An exposed patch of β-sheet poses an awkward chemical problem. Its greasy side chains lie among backbone groups and acids that are comfortable in water, so a binder must cover the former without leaving the latter short of partners. The patch here belongs to the SbsA Ig-like domain-containing protein of a Poribacteria bacterium, and the binder is a nanobody, numbered sequentially along its chain. All structures and binding effects are model predictions, and experiments might show otherwise.

The target sequence is: MAGSPVRRWARAAPGVALAALISVLHVGCDGDSDGVDLGDVTPPSVLATSPMAGDEAGPDVRLTVVFDEDVDSGSAADGISLIGVAGSVAYDAPTRTAAFEPDEPLDPGAYTLSIRSVRDLAGNVMVGAVTVSFVVR

The starting nanobody is: EVQLVESGGGLVQPGGSLRLSCAASDYTFSTYNMGWYRQAPGKGREFVAAISTSGNTAYADSVKGRFTISRDNSKNTVYLQMNSLRAEDTAVYYCAAFDSYGDLEAYWGQGTQVTVSS

Structure prediction before any mutation:
Amino acid sequence: MAGSPVRRWARAAPGVALAALISVLHVGCDGDSDGVDLGDVTPPSVLATSPMAGDEAGPDVRLTVVFDEDVDSGSAADGISLIGVAGSVAYDAPTRTAAFEPDEPLDPGAYTLSIRSVRDLAGNVMVGAVTVSFVVR
Amino acid sequence: EVQLVESGGGLVQPGGSLRLSCAASDYTFSTYNMGWYRQAPGKGREFVAAISTSGNTAYADSVKGRFTISRDNSKNTVYLQMNSLRAEDTAVYYCAAFDSYGDLEAYWGQGTQVTVSS
Repeated sequence: MAGSPVRRWARAAPGVALAALISVLHVGCDGDSDGVDLGDVTPPSVLATSPMAGDEAGPDVRLTVVFDEDVDSGSAADGISLIGVAGSVAYDAPTRTAAFEPDEPLDPGAYTLSIRSVRDLAGNVMVGAVTVSFVVR
Repeated sequence: EVQLVESGGGLVQPGGSLRLSCAASDYTFSTYNMGWYRQAPGKGREFVAAISTSGNTAYADSVKGRFTISRDNSKNTVYLQMNSLRAEDTAVYYCAAFDSYGDLEAYWGQGTQVTVSS
């Protein structure tokens, strides 16, 4: 598979991360809320999943991920997967819950739900990845 | 390790209210996300509500607007205020504390029975 690195990412890193980091460090000195409300500099995190790690589930199991704050629905769709299983992700902002919908009912077996690179509405990206392993029977 | 003890369950009529409490035995309580799950007879355990270390909350659709999760880190306690109770809320309610390192693992309480029946 010639997955050409045309998935090229923007090596567009002019202006480099260093400047951004320094700006973040200096923001705390103002104490004013003028211009920038930095109330959300905290990355999103996973609050809960269903199933939980180690659970046994039936073939009708709902696969859900609950976040501690609103997240960007596109990033949730890109970042949530059931490894080796085709499906789609729907995000419900009022409940802060993403659901993974397999294209086909799940066969009995072991599965791993993976959550990575999901960002909140302020642009903060979750730290690390979360995996949840469970069994369908 | 975290030991969790639920209380506050009981029998209540439809439309009534109950407040569940979950006390943790560990001074590191403030470092855990906390949640409530429930299990009705013959069904799998389902998510009800969760609250992060910073106080952000999330709820299952079936309980949003009726249930409120809160935490008091000074008392190592998480609460679930349950209003407008319905027969389908009948279940054993479990408190959970989530250790977010690596795989998402939970510590569970023993459960407290909530029965909504006239």

At the outset, binder framework residues Y37, F47 and W108 cover target A48, M52 and V66, while the CDR loops reach target L47, D68, R96 and T131. This design is the first baseline. Each variant is built on the baseline and replaces it only by outperforming it.

We begin in CDR2 with A50P/S52L. A50 rests against target L47, and S52 grazes target L47 and D68. The variant is predicted to lose affinity, so the baseline stands. No reliable bound arrangement emerges. Proline may distort the backbone, or leucine may crowd the site, but the two effects cannot be separated.

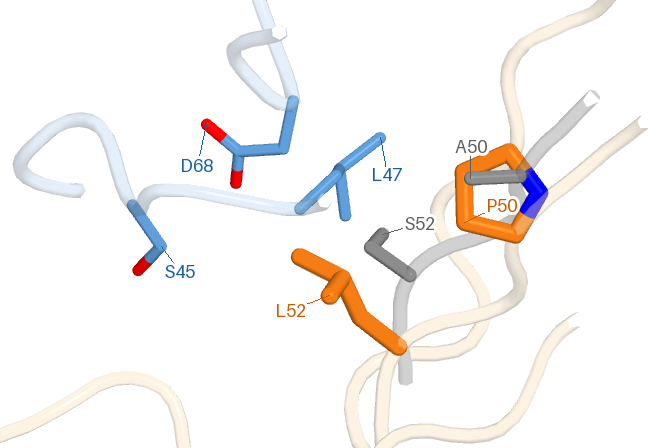
Binder mutations A50P and S52L near target S45, L47 and D68, with old side chains in gray, new ones in orange and target residues in blue. Here and below, any dashes link polar atoms that lie close in one sampled model; the discussion ignores those that don't recur across predictions.

N56I, also in CDR2, replaces an asparagine lying against target D68. Owing to this mutation, the modelled complex strengthens greatly, and the variant becomes the baseline. I56 leans on the same aspartate, and binder D61 no longer sits close to the like charge of target D92. Isoleucine may cover the nonpolar part of D68 while costing less to pull out of water than an amide. Evidently an acidic neighbor need not call for a polar partner.

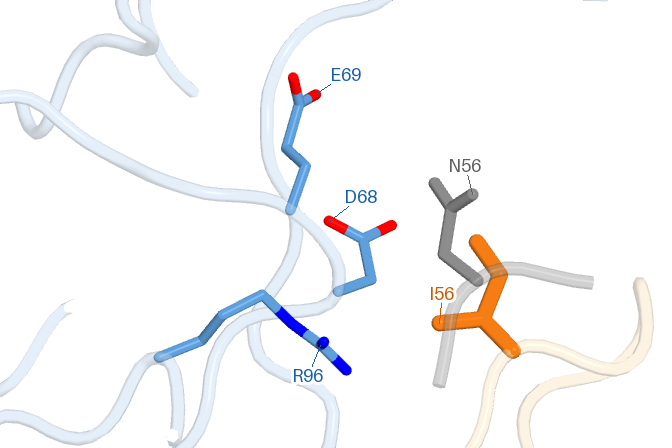
N56I beside target D68, E69 and R96.

N33D/F98Y/D103T spans CDR1 and CDR3. N33 touches target L47, F98 lies across target L47, A48 and M52, and D103 hydrogen-bonds to target T131. Together the mutations render the binder stickier in the prediction, and all are carried forward. Y98 stays on target M52 and hydrogen-bonds to the backbone of target L47. D33 and T103 make only light contact, and binder L104 loses a backbone bond to target T131. Satisfying the target's backbone with an aromatic residue could explain the gain, though no single mutation can claim it.

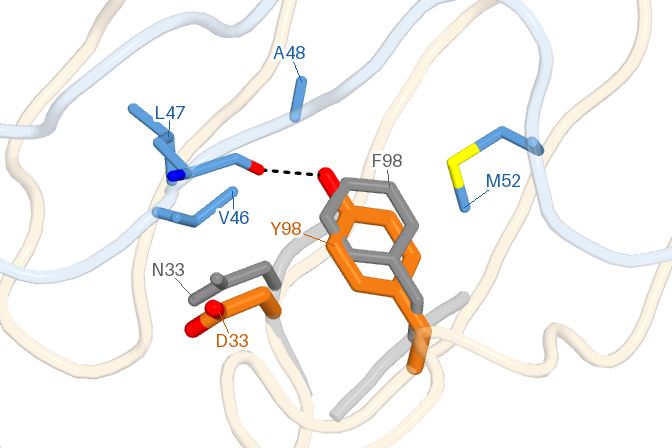
F98Y and N33D with target V46, L47, A48 and M52.

S100G/T103D alters two lightly engaged CDR3 residues: S100 skims target S45, V46 and V130, and T103 skims target A53, T131 and V132. With this pair, predicted binding weakens. D103 recovers its hydrogen bond to target T131, while G100 only brushes target V46. The bond may not repay the cost of a more flexible loop or of a charge near nonpolar surface.

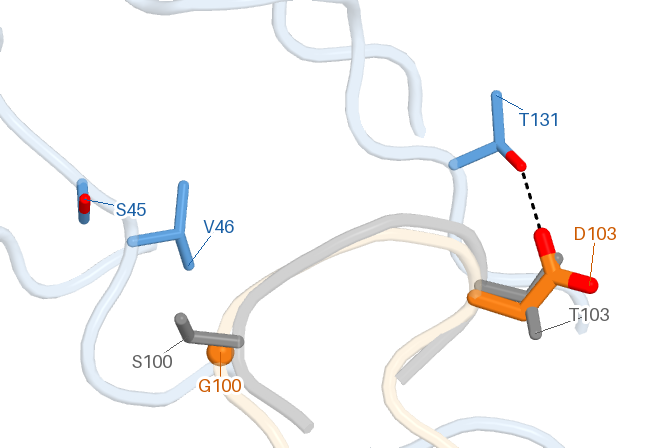
T103D and S100G near target S45, V46 and T131.

T103V/L104R/E105Y rewrites a stretch of CDR3. Between the glancing contacts of T103 and E105, both near target A53, L104 nestles against target T49, V130 and V132. The set is predicted to be strongly detrimental to binding. R104 hydrogen-bonds to the backbone of target L47 and keeps target V130, but gives up the leucine's other partners, and V103 and Y105 add little. Putting a charge in a greasy spot is a plausible cause.

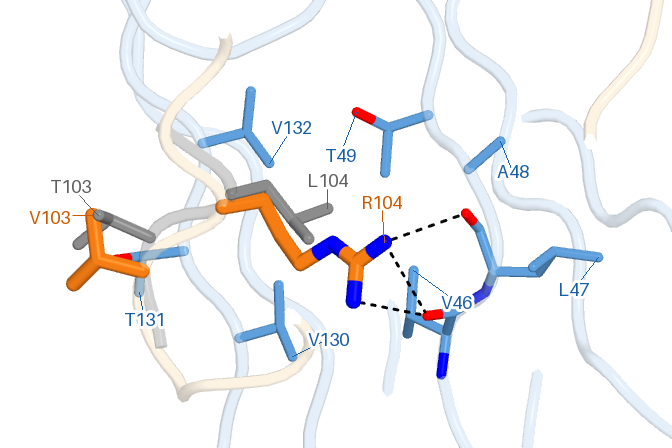
L104R and T103V among target V46, L47, A48, T49, V130, T131 and V132.

In A50V/T57S/Y101I, the outgoing A50 touches target L47, T57 bonds through its backbone to target R96, and Y101 has no lasting partner. With these mutations, the modelled binder appears to hold the target less tightly. V50 reaches target A48 as well as L47, S57 keeps the backbone bond, and I101 remains unengaged. The contacts do not explain the loss.

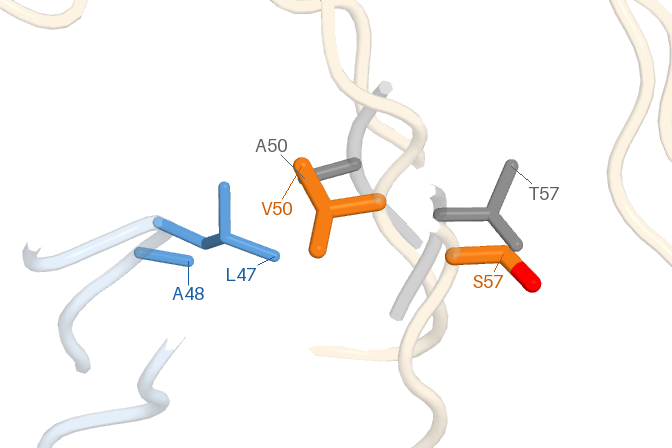
A50V and T57S, shown with target L47 and A48.

S52D/G102V changes a serine at the edge of target L47 and a glycine whose backbone pairs with that of target T131. This variant is expected to lose much of its affinity. The model cannot place it with confidence. A carboxylate may be unwelcome beside leucine, and valine may resist a backbone shape that glycine adopts easily.

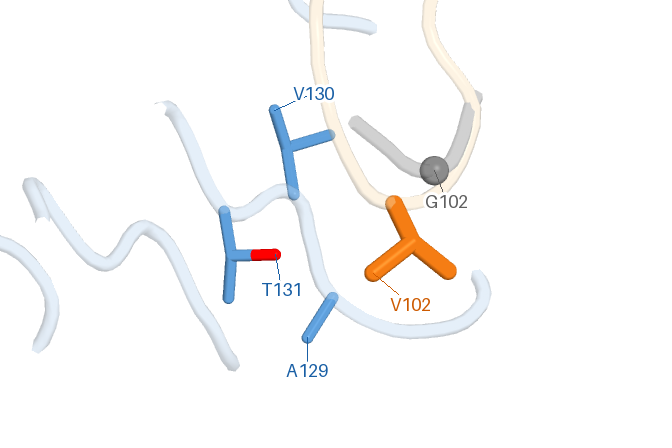
G102V near target A129, V130 and T131, with the variant laid onto the earlier pose.

A50I/S52V/A58Y enlarges three CDR2 residues. A50 sits on target L47, S52 just reaches it, and A58 lightly meets target L47, V66 and R96. Owing to these mutations, the computed complex weakens sharply. Again there is no dependable pose, perhaps because so much added bulk around target L47 keeps the surfaces apart.

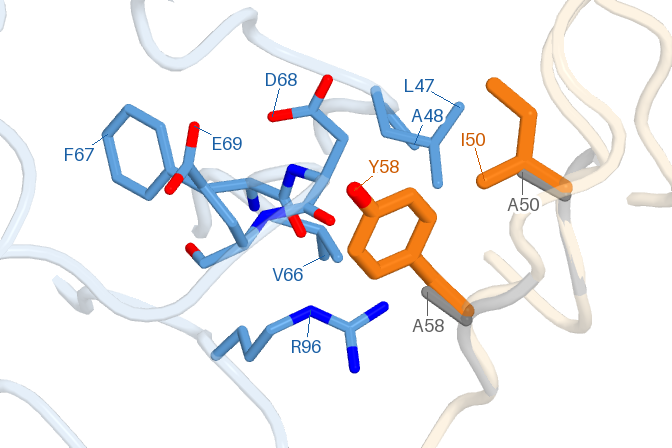
A58Y and A50I laid onto the earlier pose, with target L47, A48, V66, F67, D68, E69 and R96.

Y98W/S100Y/T103S returns to CDR3, where Y98 bonds to the backbone of target L47 and covers target M52, while S100 and T103 make passing contacts. The combination renders the binder far less sticky in the model. W98 keeps the tyrosine's interactions and adds target A48, but Y100 only grazes target V46 and S103 disengages. Binder G102 loses its backbone bond to target T131, and binder L104 leaves target V132. The trouble may therefore lie further along the loop than the tryptophan.

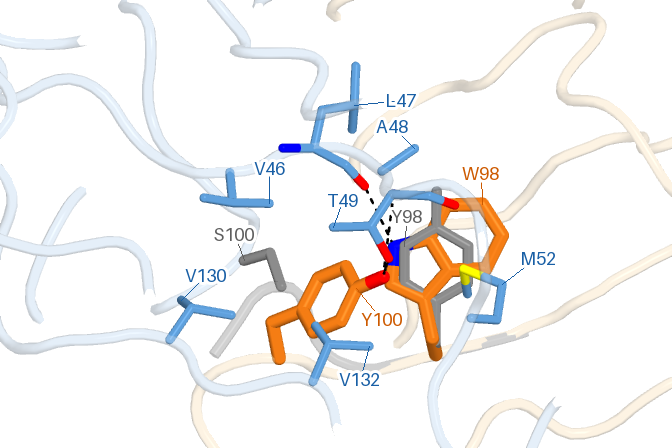
Y98W and S100Y with target V46, L47, A48, T49, M52, V130 and V132, the old binder laid onto the new pose.

S52T adds just a methyl group to the serine bordering target L47. With it, predicted binding weakens drastically. T52 presses more closely on that leucine, but the binder shifts on the target. This lone mutation suggests that position 52 has almost no spare room, consistent with the losses that accompanied leucine, aspartate and valine there.

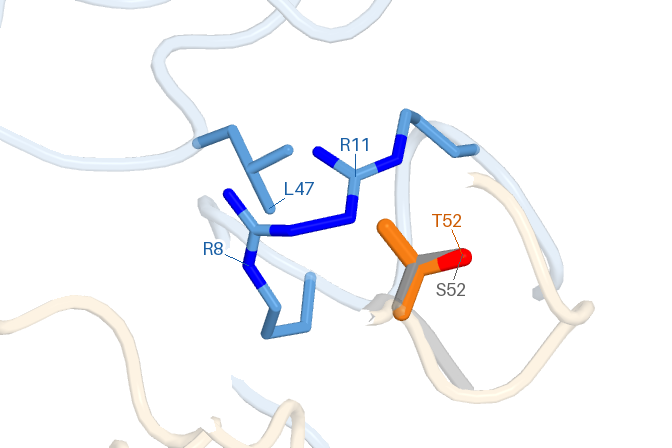
S52T with target R8, R11 and L47, the old binder laid onto the new pose.

I56N/D99N replaces the isoleucine resting on target D68 and a CDR3 aspartate with no regular target contact. The model rates the pair as likely detrimental to binding. N56 only brushes target L47 and D68, and N99 stays unengaged. Binder T103 and L104 gain hydrogen bonds to target T131, and L104 trades target T49 for M52, but this apparently cannot make up for the looser fit at position 56.

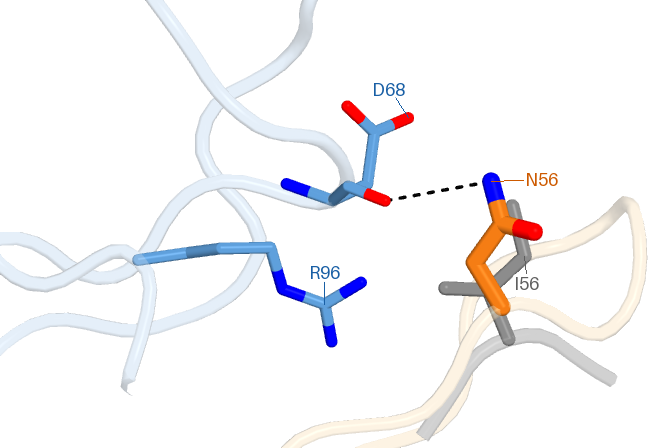
I56N beside target D68 and R96.

S54R/Y98W changes an unengaged CDR2 serine and the tyrosine that meets target L47 and M52. With both, the binder appears to bind more tightly in the prediction, and this becomes the baseline. R54 lightly touches target D68, where opposite charges may help. W98 retains the backbone bond to target L47 and covers target A48 and M52. Binder L104 gains target V46 and M52 and pairs its backbone with target A53, while binder G102 lets go of target T131. Since Y98W also featured in a large loss, its value seems to depend on the accompanying mutations, and the credit here remains shared.

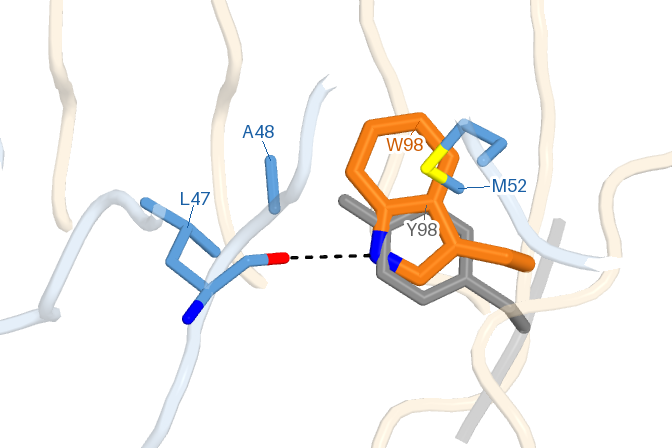
Y98W against target L47, A48 and M52.

W98N/T103D removes the ring spanning target L47, A48 and M52 and replaces the threonine skimming target A53, T131 and V132. The variant is predicted to lose a great deal of affinity. N98 hardly reaches the target, and although D103 bonds to target T131, the pose moves. Binder A96 and A106 now meet target M52, while binder L104 loses target V46, M52 and A53. A small amide probably cannot fill the space that an aromatic ring occupies.

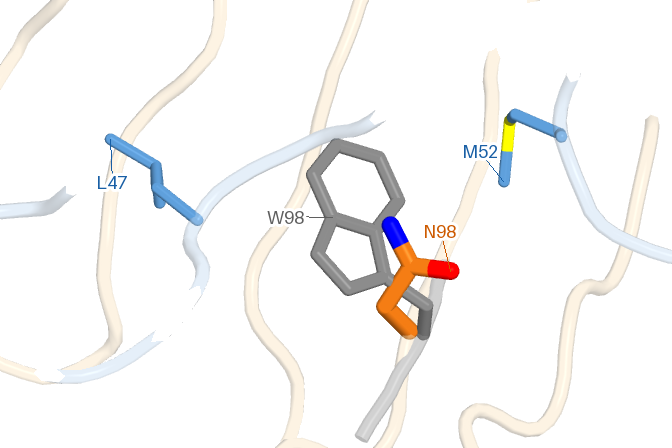
W98N near target L47 and M52, the old binder laid onto the new pose.

I56N, this time alone, takes the isoleucine off target D68. Owing to this reversion, the predicted complex weakens markedly. N56 hydrogen-bonds to the backbone of target D68 and binder G102 regains target T131, yet binder L104 again loses target V46, M52 and A53. New hydrogen bonds seem a poor exchange for nonpolar packing here.

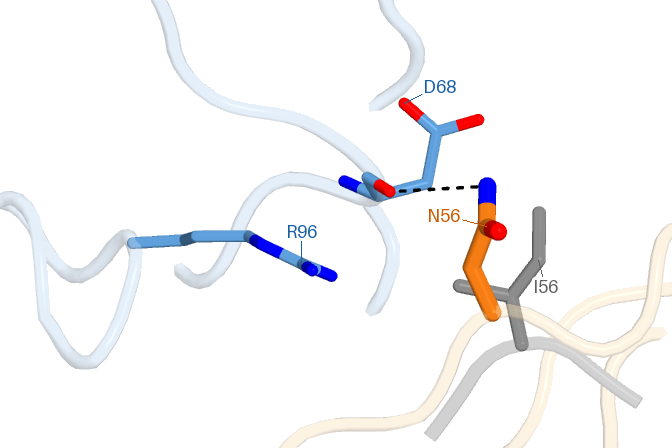
The single mutation I56N with target D68 and R96.

I56F puts an aromatic ring in place of that same isoleucine on target D68. It renders the modelled binder much less sticky. F56 makes only faint contact with the aspartate, and the binder moves, parting its D61 from target T95 and its L104 from target V46 and V132. Position 56 seems to need isoleucine's compact, branched shape as well as its hydrophobicity.

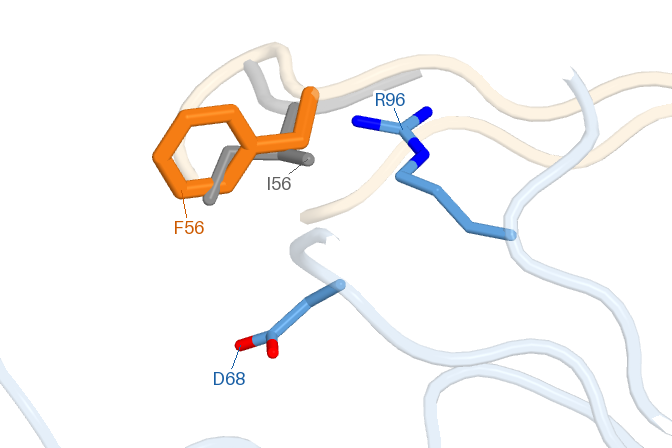
I56F beside target D68 and R96.

W98G/L104F changes two well-engaged CDR3 residues. W98 spans target L47, A48 and M52, and L104 lies on target V46, M52 and V132 with a backbone bond to target A53. With this pair, computed binding weakens severely. G98 has no stable contact, and in a displaced pose F104 meets target W9, outside the original site. Either the missing tryptophan or the added ring could be responsible.

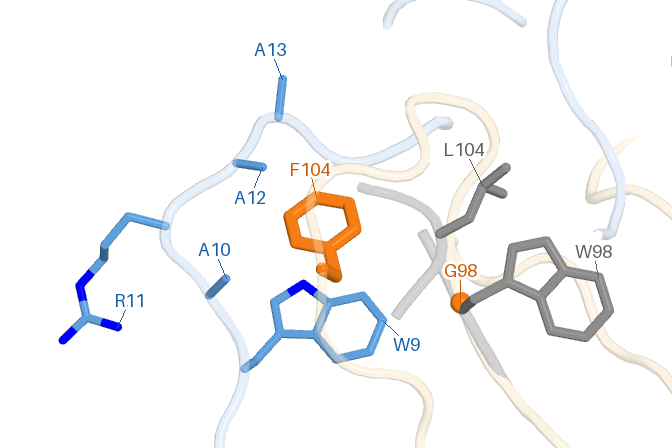
L104F and W98G with target W9, A10, R11, A12 and A13, the old binder laid onto the new pose.

L104F alone exchanges the leucine on target V46, M52 and V132 while keeping W98. It is predicted to be roughly neutral for binding, so the baseline stays. F104 preserves those contacts and the backbone bond to target A53, and extends to target L47, A48, T49 and V130. Wider contact thus brings no clear gain. Because the ring is tolerated, the preceding loss points mainly to W98G.

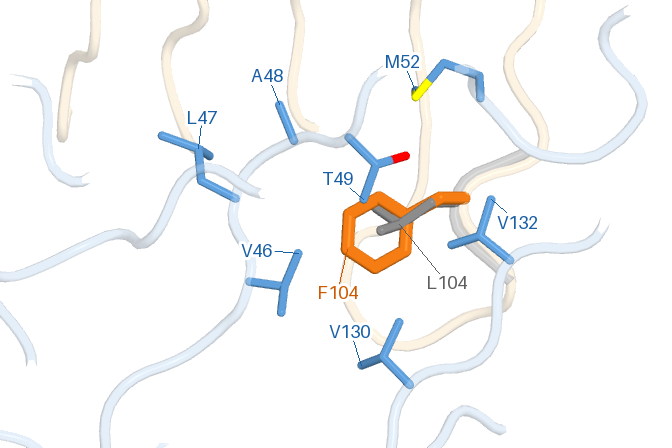
L104F among target V46, L47, A48, T49, M52, V130 and V132, the old binder laid onto the new pose.

The best design overall carries N33D/S54R/N56I/F98W/D103T. It is predicted to bind far better than the starting nanobody, with a confidently modelled interface.

Its sequence is: EVQLVESGGGLVQPGGSLRLSCAASDYTFSTYDMGWYRQAPGKGREFVAAISTRGITAYADSVKGRFTISRDNSKNTVYLQMNSLRAEDTAVYYCAAWDSYGTLEAYWGQGTQVTVSS

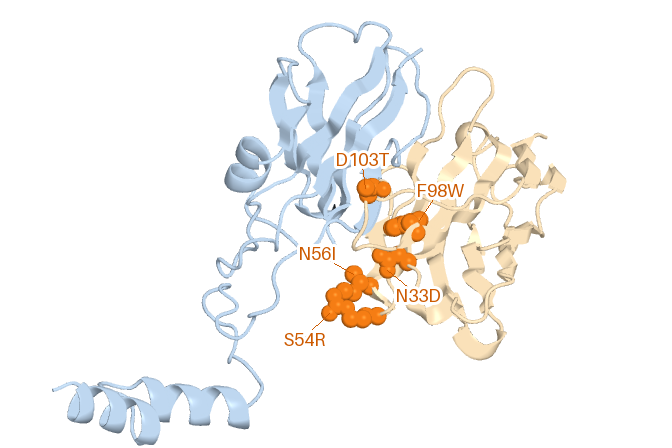
The whole final complex, with the target in pale blue, the binder in pale orange and the side chains that differ from the start as orange spheres.

For this target, the predictions favor a nonpolar core over target V46, L47, A48, M52 and V132. Binder position 98 wants a large aromatic residue, preferably one that can hydrogen-bond to the backbone of target L47, and position 104 takes leucine or phenylalanine. Isoleucine at binder position 56, against target D68, is the best-supported single gain. D33, R54 and T103 belong to the favored design, but their individual contributions are unresolved.

Around this core, binder Y37, F47 and W108 supply aromatic cover, while binder R45 forms a salt bridge with target D55, T57 bonds to target R96, and K64 bonds to the backbone of target P94. None of these was tested alone. Binder D61 again lies near the like charge of target D92, a possible weakness.

The predictions favor keeping binder S52 and, less certainly, A50 and G102 small. They argue against shrinking position 98, against asparagine or phenylalanine at 56 and, tentatively, against charges at 103 and 104. Above all, they discourage accepting an extra hydrogen bond or contact at the expense of the close fit of I56, W98 and L104.